Mutations in a minibinder against a nuclear transport factor 2 family protein

The target is a nuclear transport factor 2 family protein from Phenylobacterium sp.

Target sequence: MTIETDLLALEDQFWTGGPEAYIAHADASCLVVFAGMAAVMDRDAIAKTAEKGRWKDVRLTPTGFLQLAPSVAVVAYDAEATRKDGAAHKARVSSTYVKRDDGWKLAAHQQTEIAAEET

Starting binder sequence: SLPEVYAMLYGGGFTPEDAVELARELKEQGELTPEIKRAIVVYVRKYAPNADELVRRIEEIARQ

Predicted complex (target, then binder):
Amino acid sequence: MTIETDLLALEDQFWTGGPEAYIAHADASCLVVFAGMAAVMDRDAIAKTAEKGRWKDVRLTPTGFLQLAPSVAVVAYDAEATRKDGAAHKARVSSTYVKRDDGWKLAAHQQTEIAAEET
Amino acid sequence: SLPEVYAMLYGGGFTPEDAVELARELKEQGELTPEIKRAIVVYVRKYAPNADELVRRIEEIARQ
């Protein structure tokens, strides 16, 4: 059991779960980065964006881990998922976590979308 | 808000049809600003095979 493995399990909950995943495991404010935006969002605001079941067939493939301090760690992975209409989504992800008294909390999340390969 | 819209679209797995419905809901709530509409149109044009049709629907919604 490693910190990296624990954080990847949290990432899986963020992809596959609903608002409760963010309420439980996001820090009070998170830096969120997607194409076209970067913003600090409150935990409640992020949770509102996370309908359970929005992603199907989620697969996360670890690509990196960095512990910057005892209470600060970054995981990186490639994400593959399918939207509800069957369209593929692929992204390279980094997520930064801070350890609080009740566990690791998501503090930053960045996706760099990559083109789905033609089959 | 604009960040919430971006997070729904890009992080929330919205399909192009979901994006059109989002525009409708925001219009009904009085929250479909020009900036938010533009963000939704950009998303639809990037991901929808039938983008022209969906953009027309979004523009019609905005005019209501």

All structures and binding outcomes described here are computed predictions, not measurements.

1. In silico, the affinity of the Glu4Lys+Gly12Phe+Asp18Tyr variant declines relative to the starting design, which remains the baseline. Originally, the binder's Glu4 and Asp18 form salt bridges with the target's Lys48 and Lys84. Neither replacement can pair with lysine in that way, which may explain the loss, although the variant cannot be placed reliably on the target.

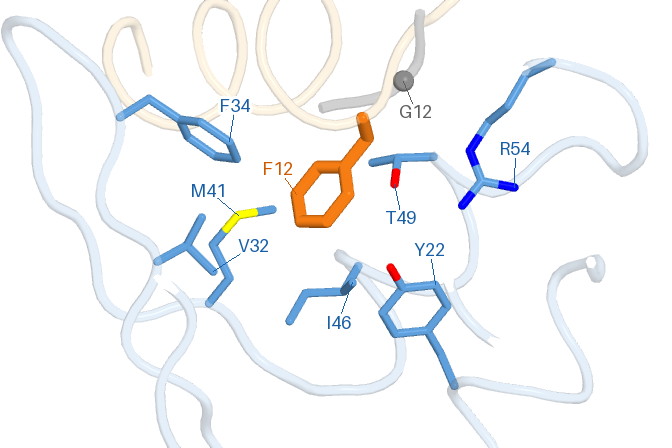
Gly12Phe near target Tyr22, Phe34, Thr49 and Arg54, with the old side chain in gray, the new one in orange and target residues in blue. Throughout, dashed lines are the polar contacts of just the one model drawn; the discussion ignores those that don't recur across predictions.

2. Per the model, binding after Met8Gln moves neither up nor down, and the baseline keeps methionine. Both side chains rest against target Thr49 from the binder's first helix, suggesting that this contact accepts a polar residue of similar length.

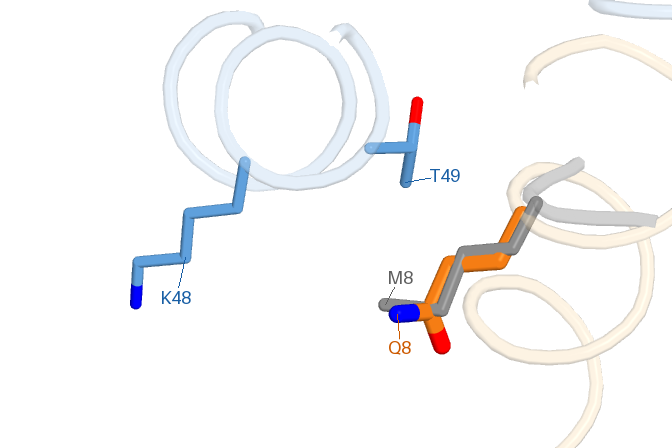
Met8Gln beside target Lys48 and Thr49.

3. Here Phe14Tyr is examined. Predicted binding is enhanced, and the variant becomes the baseline. In the loop after the first helix, phenylalanine only grazes target Arg83, whereas tyrosine lies against target Lys52 and Gly53 and hydrogen-bonds through its backbone to Arg83. Binder Gly12, Thr15 and Glu25 also gain contacts with target Arg54, Lys84 and Lys52, respectively. The added hydroxyl may help the loop settle on this polar surface.

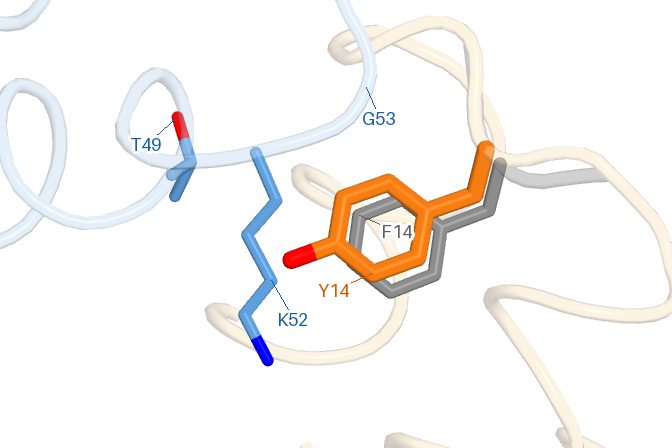
Phe14Tyr with target Thr49, Lys52 and Gly53.

4. The computed affinity of Gly11Asp+Glu21Asp+Tyr47Asp falls below that of the baseline, which stands. Binder Asp11 gains hydrogen bonds to target Tyr22 and Thr49 and a salt bridge to Arg54, but removing water from a carboxylate may cost more than these repay. In the third helix, Asp47 trades tyrosine's packing on target Arg83 and hydrogen bond to Glu113 for a salt bridge with Arg83. Binder Asp21 makes no lasting contact.

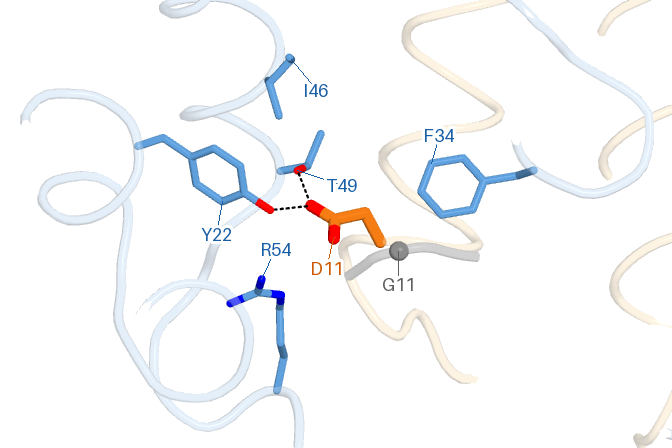
Gly11Asp among target Tyr22, Phe34, Thr49 and Arg54.

5. After Ala7Glu+Glu21Asp+Tyr43Glu, modelled binding moves sharply downward, and the mutations are dropped. In the baseline, binder Ala7 sits against target Met41 and Thr49, while binder Tyr43 hydrogen-bonds to target Arg83. No dependable pose emerges for the variant, but a charge in the largely nonpolar surroundings of position 7 is a plausible liability.

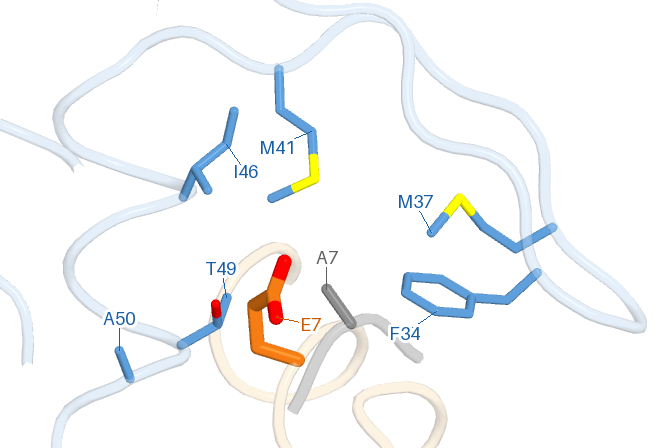
Ala7Glu, laid onto the earlier design's pose, near target Phe34, Met37, Met41 and Thr49.

6. This trial tests Gly11Val+Gly12His+Gly13Trp. Predicted binding is diminished, so the baseline holds. Binder Val11 meets target Phe34 but loses glycine's backbone hydrogen bond to Trp55. Binder His12 reaches target Tyr22, Ile46 and Thr49, and binder Trp13 lies against target Trp55, His89 and Glu113. The pose shifts, however, and the first helix loses its contacts with target Ala39, Met41 and Ala45. The combined bulk seems to gain local contacts at the expense of distant ones.

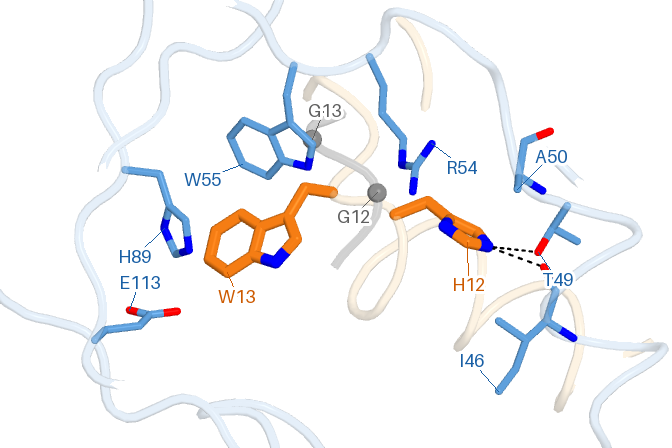
Gly12His and Gly13Trp with target Thr49, Arg54, Trp55, His89 and Glu113.

7. In silico, Tyr6Leu+Gly12Arg+Leu26Ala improves affinity over the baseline, and all three mutations are carried forward. Binder Arg12 keeps glycine's backbone hydrogen bond to target Arg54, packs along Tyr22, Thr49, Ala50 and Gly53, and hydrogen-bonds to Tyr22, Thr49 and the backbone of the target's Phe14. A long side chain with a hydrogen-donating tip appears to suit this site, although its share of the gain is not isolated. Binder Leu6 still touches target Met37, and position 26 has no regular partner on the target.

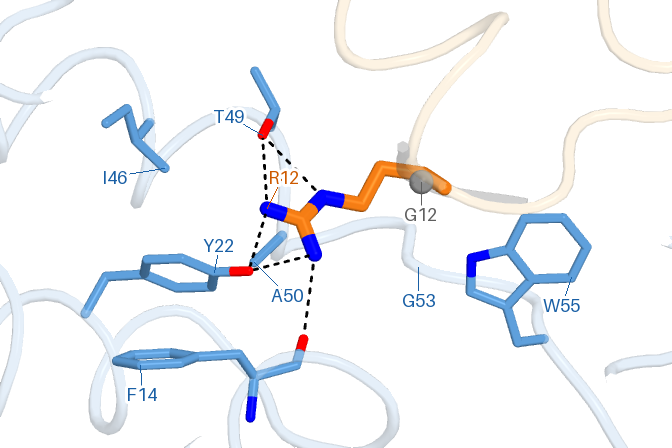
Gly12Arg among target Phe14, Tyr22, Thr49, Ala50 and Gly53.

8. Per the model, Leu6Met moves binding downward, and leucine stays. Methionine touches target Gly36 as well as Met37, and binder Lys46 gains a salt bridge to target Glu113. However, binder Glu4, Asp18 and Tyr47 lose interactions with target Thr49, Lys84 and Glu113, respectively. These scattered losses may outweigh the gains.

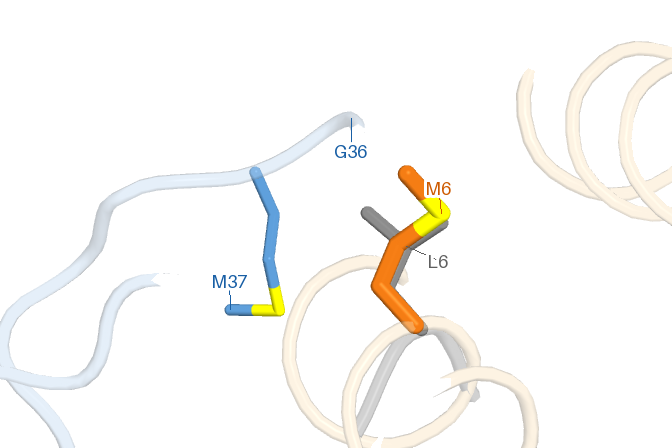
Leu6Met beside target Gly36 and Met37.

9. Here Tyr14Glu+Thr15Arg+Glu25Trp is examined. Predicted binding is greatly diminished, leaving the baseline unchanged. Beforehand, binder Tyr14 rests on target Arg54, binder Thr15 on target Lys84 and Asp85, and binder Glu25 pairs with target Lys52. Losing the ring and the salt bridge together may be costly, but the variant's placement is too uncertain to tell.

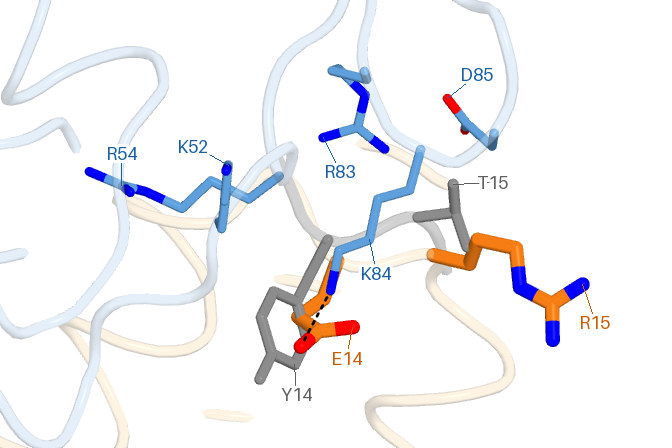
Tyr14Glu and Thr15Arg near target Lys52, Arg54, Lys84 and Asp85.

10. The computed affinity of Pro3Ile+Asp18Glu+Lys46Arg rises, making this the new baseline. Binder Ile3 covers target Ala39 and Met41, where proline reaches only Met41. Binder Arg46 forms a salt bridge with target Glu113, which lysine only brushes, and binder Glu18 keeps the bridge to target Arg54 but not Lys84. Fuller nonpolar packing and the new charge pair could both contribute.

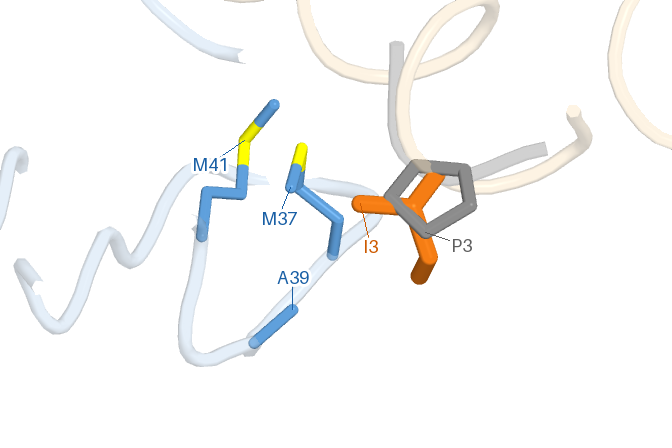
Pro3Ile with target Met37, Ala39 and Met41.

11. With Tyr47Arg, modelled binding moves downward, and tyrosine is retained. Its ring lies against target Arg83 and Glu113, with a hydrogen bond to the latter. Arginine makes a salt bridge with Glu113 but brings positive charge close to Arg83. A neutral aromatic residue seems better matched to these neighboring opposite charges.

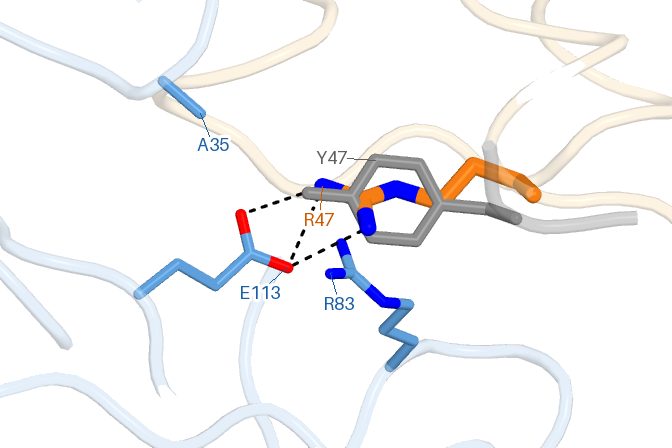
Tyr47Arg near target Ala35, Arg83 and Glu113.

12. This trial tests Gly13Gln+Tyr14Met+Glu18Arg. Binding is predicted to be much weaker, and the baseline stands. Binder Tyr14 and Glu18 both engage target Arg54 in the baseline, while Gly13 only skims it. The variant has no trustworthy pose, but removing the ring and reversing the charge could undermine both interactions.

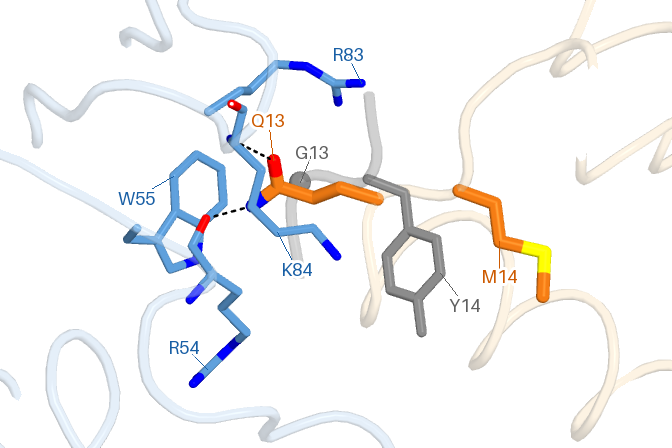
Gly13Gln and Tyr14Met with target Arg54, Trp55, Arg83 and Lys84.

13. In silico, affinity drops steeply with Tyr10His+Arg12Phe+Tyr47Phe, and none is kept. Binder position 10 leaves target Phe34, Ala35 and Gly36 for Arg83. Binder Phe12 finds nonpolar partners but lacks arginine's hydrogen bonds to target Tyr22 and Thr49, and binder Phe47 loses steady contact altogether. The pose also shifts, pulling Ile3 off target Ala39 and Met41, so the loss probably reflects disruption across the interface.

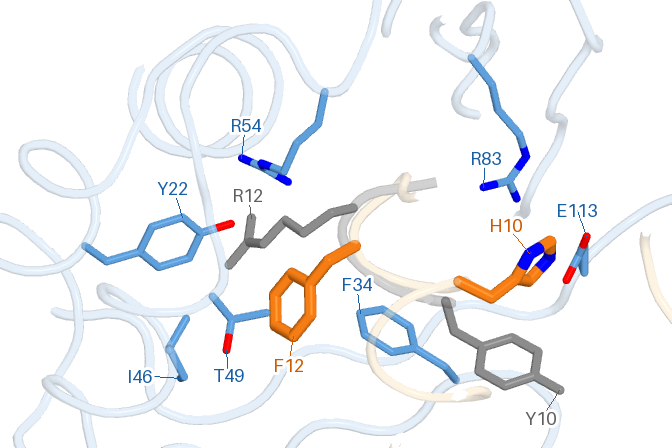
Arg12Phe and Tyr10His among target Tyr22, Phe34, Thr49 and Arg83.

14. Per the model, binding after Ile3Leu+Tyr14Phe stays about level, so the baseline is unchanged. Leucine covers the same target residues, Ala39 and Met41, and phenylalanine still rests on target Arg54, although binder Arg12 loses some contacts. The hydroxyl favored in trial 3 appears dispensable in this setting.

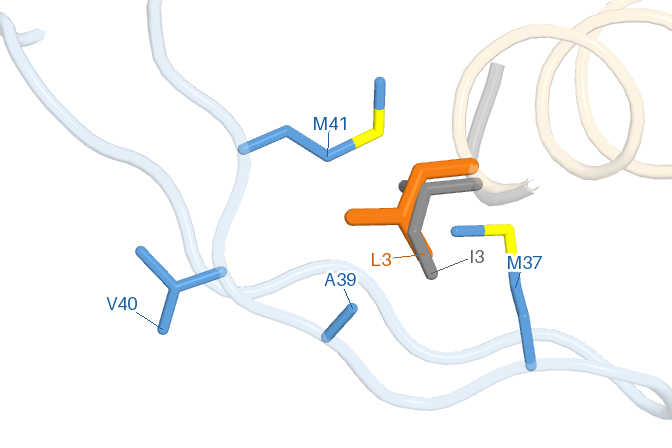
Ile3Leu beside target Met37, Ala39, Val40 and Met41.

15. Here Arg12Gly+Thr15Lys is examined. Predicted binding is strongly diminished, and the pair is discarded. Glycine gives up arginine's packing and hydrogen bonds around target Tyr22, Thr49 and Ala50. Binder Lys15 keeps contact with target Asp85 but not Lys84, and binder Tyr14 comes off target Arg54. Emptying the arginine site is the likelier cause, though a lysine near target Lys84 may add repulsion.

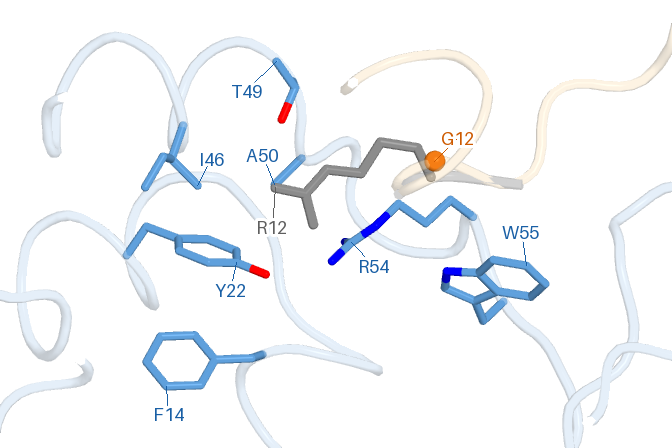
Arg12Gly with target Tyr22, Thr49, Ala50 and Arg54.

16. The computed affinity of Leu6Ala+Gly11Ser+Arg12Leu falls far below that of the baseline, which holds. Binder Ala6 no longer reaches target Met37, and binder Ser11 touches target Phe34 without glycine's backbone bond to Trp55. Binder Leu12 meets target Thr49, but its side chain cannot hydrogen-bond. The first helix shifts away from target Ala39 and Met41, perhaps because several anchors weaken at once.

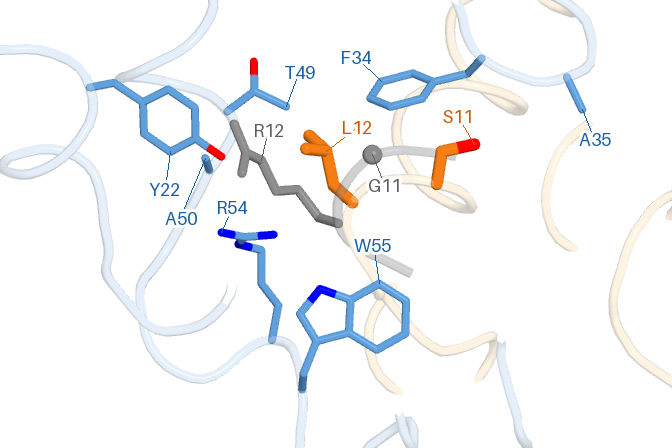
Arg12Leu and Gly11Ser near target Tyr22, Phe34, Thr49 and Trp55.

17. After Glu4Val+Ala7Phe, modelled binding moves upward, and both mutations enter the baseline. Alanine at binder position 7 touches target Met37, Met41 and Thr49; phenylalanine keeps these and extends to Val32, Phe34 and Ile46. Binder Val4 forfeits the salt bridge to target Lys48, and backbone hydrogen bonds to target Arg54 and Trp55 also disappear. Filling the hydrophobic pocket probably more than compensates.

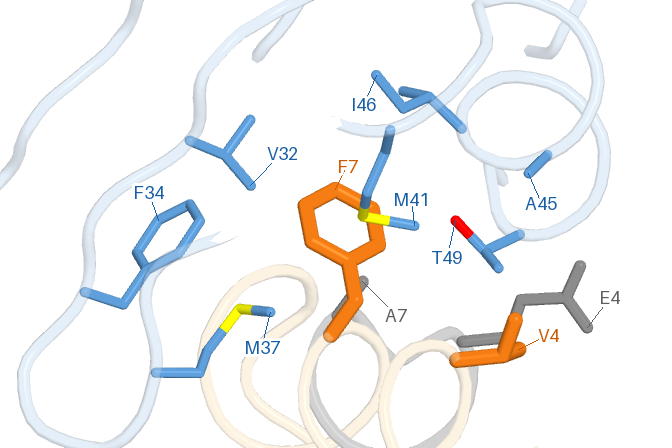
Ala7Phe and Glu4Val with target Val32, Phe34, Met37, Met41, Ile46 and Thr49.

18. This trial tests Arg12Trp+Tyr14Trp+Arg46Tyr. Predicted binding is greatly reduced, and the baseline stays. Binder Trp12 packs widely, reaching target Trp15 and Trp55, and keeps a hydrogen bond to Thr49, but loses those to Tyr22 and the backbone of Ile46 and Thr49. Binder Trp14 remains on target Arg54, while binder Tyr46 gives up the salt bridge to target Glu113. Lost polar interactions may contribute, though the contacts do not fully explain so large a drop.

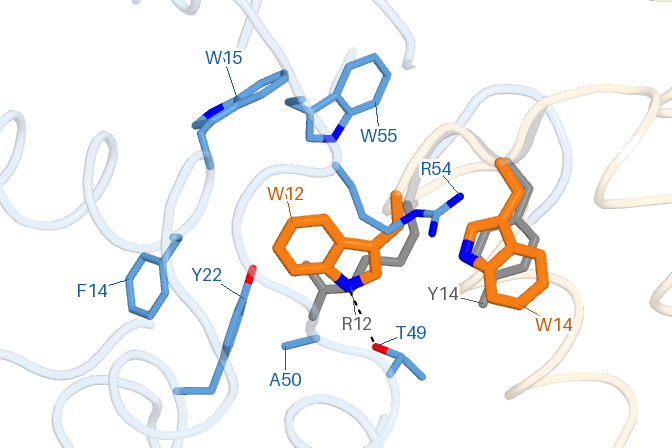
Arg12Trp and Tyr14Trp among target Trp15, Tyr22, Thr49, Arg54 and Trp55.

19. In silico, the affinity of Ala26Leu+Val42Ala+Arg46Lys is on par with the baseline, which is retained. Binder positions 26 and 42 make no consistent target contact before or after. Lysine at position 46 loses the salt bridge to target Glu113, suggesting that this pair adds little here.

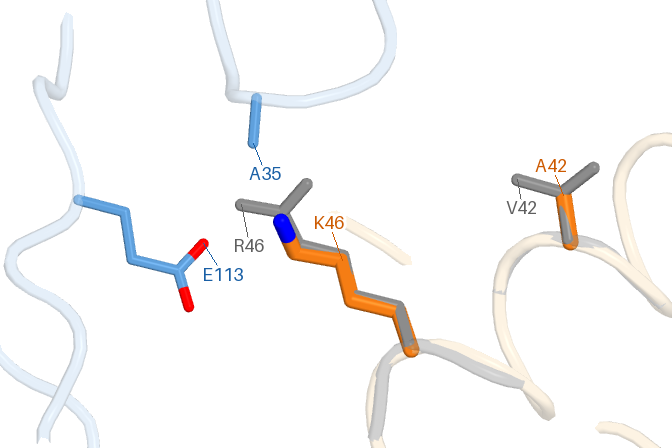
Arg46Lys and Val42Ala, shown with target Ala35 and Glu113.

The best design overall comes from trial 17 and is predicted to bind far better than the starting design, with a confidently modelled interface. It carries Pro3Ile+Glu4Val+Tyr6Leu+Ala7Phe+Gly12Arg+Phe14Tyr+Asp18Glu+Leu26Ala+Lys46Arg.

Final binder sequence: SLIVVLFMLYGRGYTPEEAVELAREAKEQGELTPEIKRAIVVYVRRYAPNADELVRRIEEIARQ

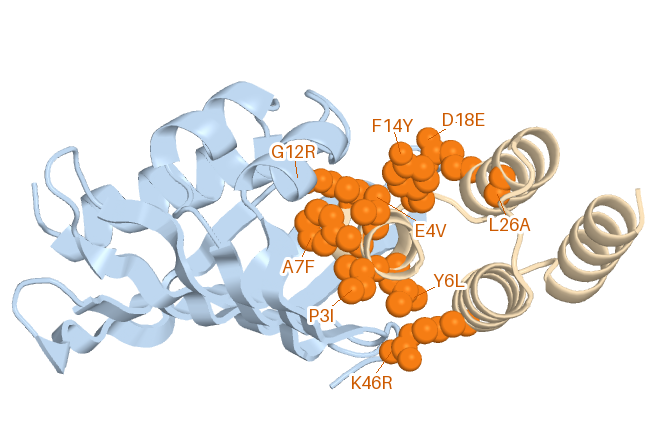
The whole final complex, with the target in pale blue, the binder in pale orange and side chains that differ from the start as orange spheres.

The predictions favor a binder whose first helix presents a nonpolar face. This means isoleucine or leucine at position 3 against target Ala39 and Met41, leucine rather than methionine at 6 against Met37, phenylalanine at 7 in the pocket around Val32, Phe34 and Ile46, and tyrosine at 10 over Phe34 to Gly36. At binder position 12 they favor arginine, which combines packing with hydrogen bonds around target Tyr22 and Thr49. Every variant that replaces it fares far worse in the model, though always alongside other mutations.

Around this core, the favored binder has tyrosine or phenylalanine at 14 on target Arg54, threonine at 15 by Lys84 and Asp85, an acidic residue at 18 facing Arg54 and Lys84, and tyrosine at 47 against Arg83 and Glu113. Binder position 8 tolerates glutamine, and 46 accepts lysine or arginine. The predictions discourage charge at 47 and, on the less certain evidence of combined mutations, an acid at 7, a positive charge at 15 or 18, and replacement of the glycines at 11 and 13. They also disfavor added contacts that come at the price of moving the first helix off its hydrophobic patch.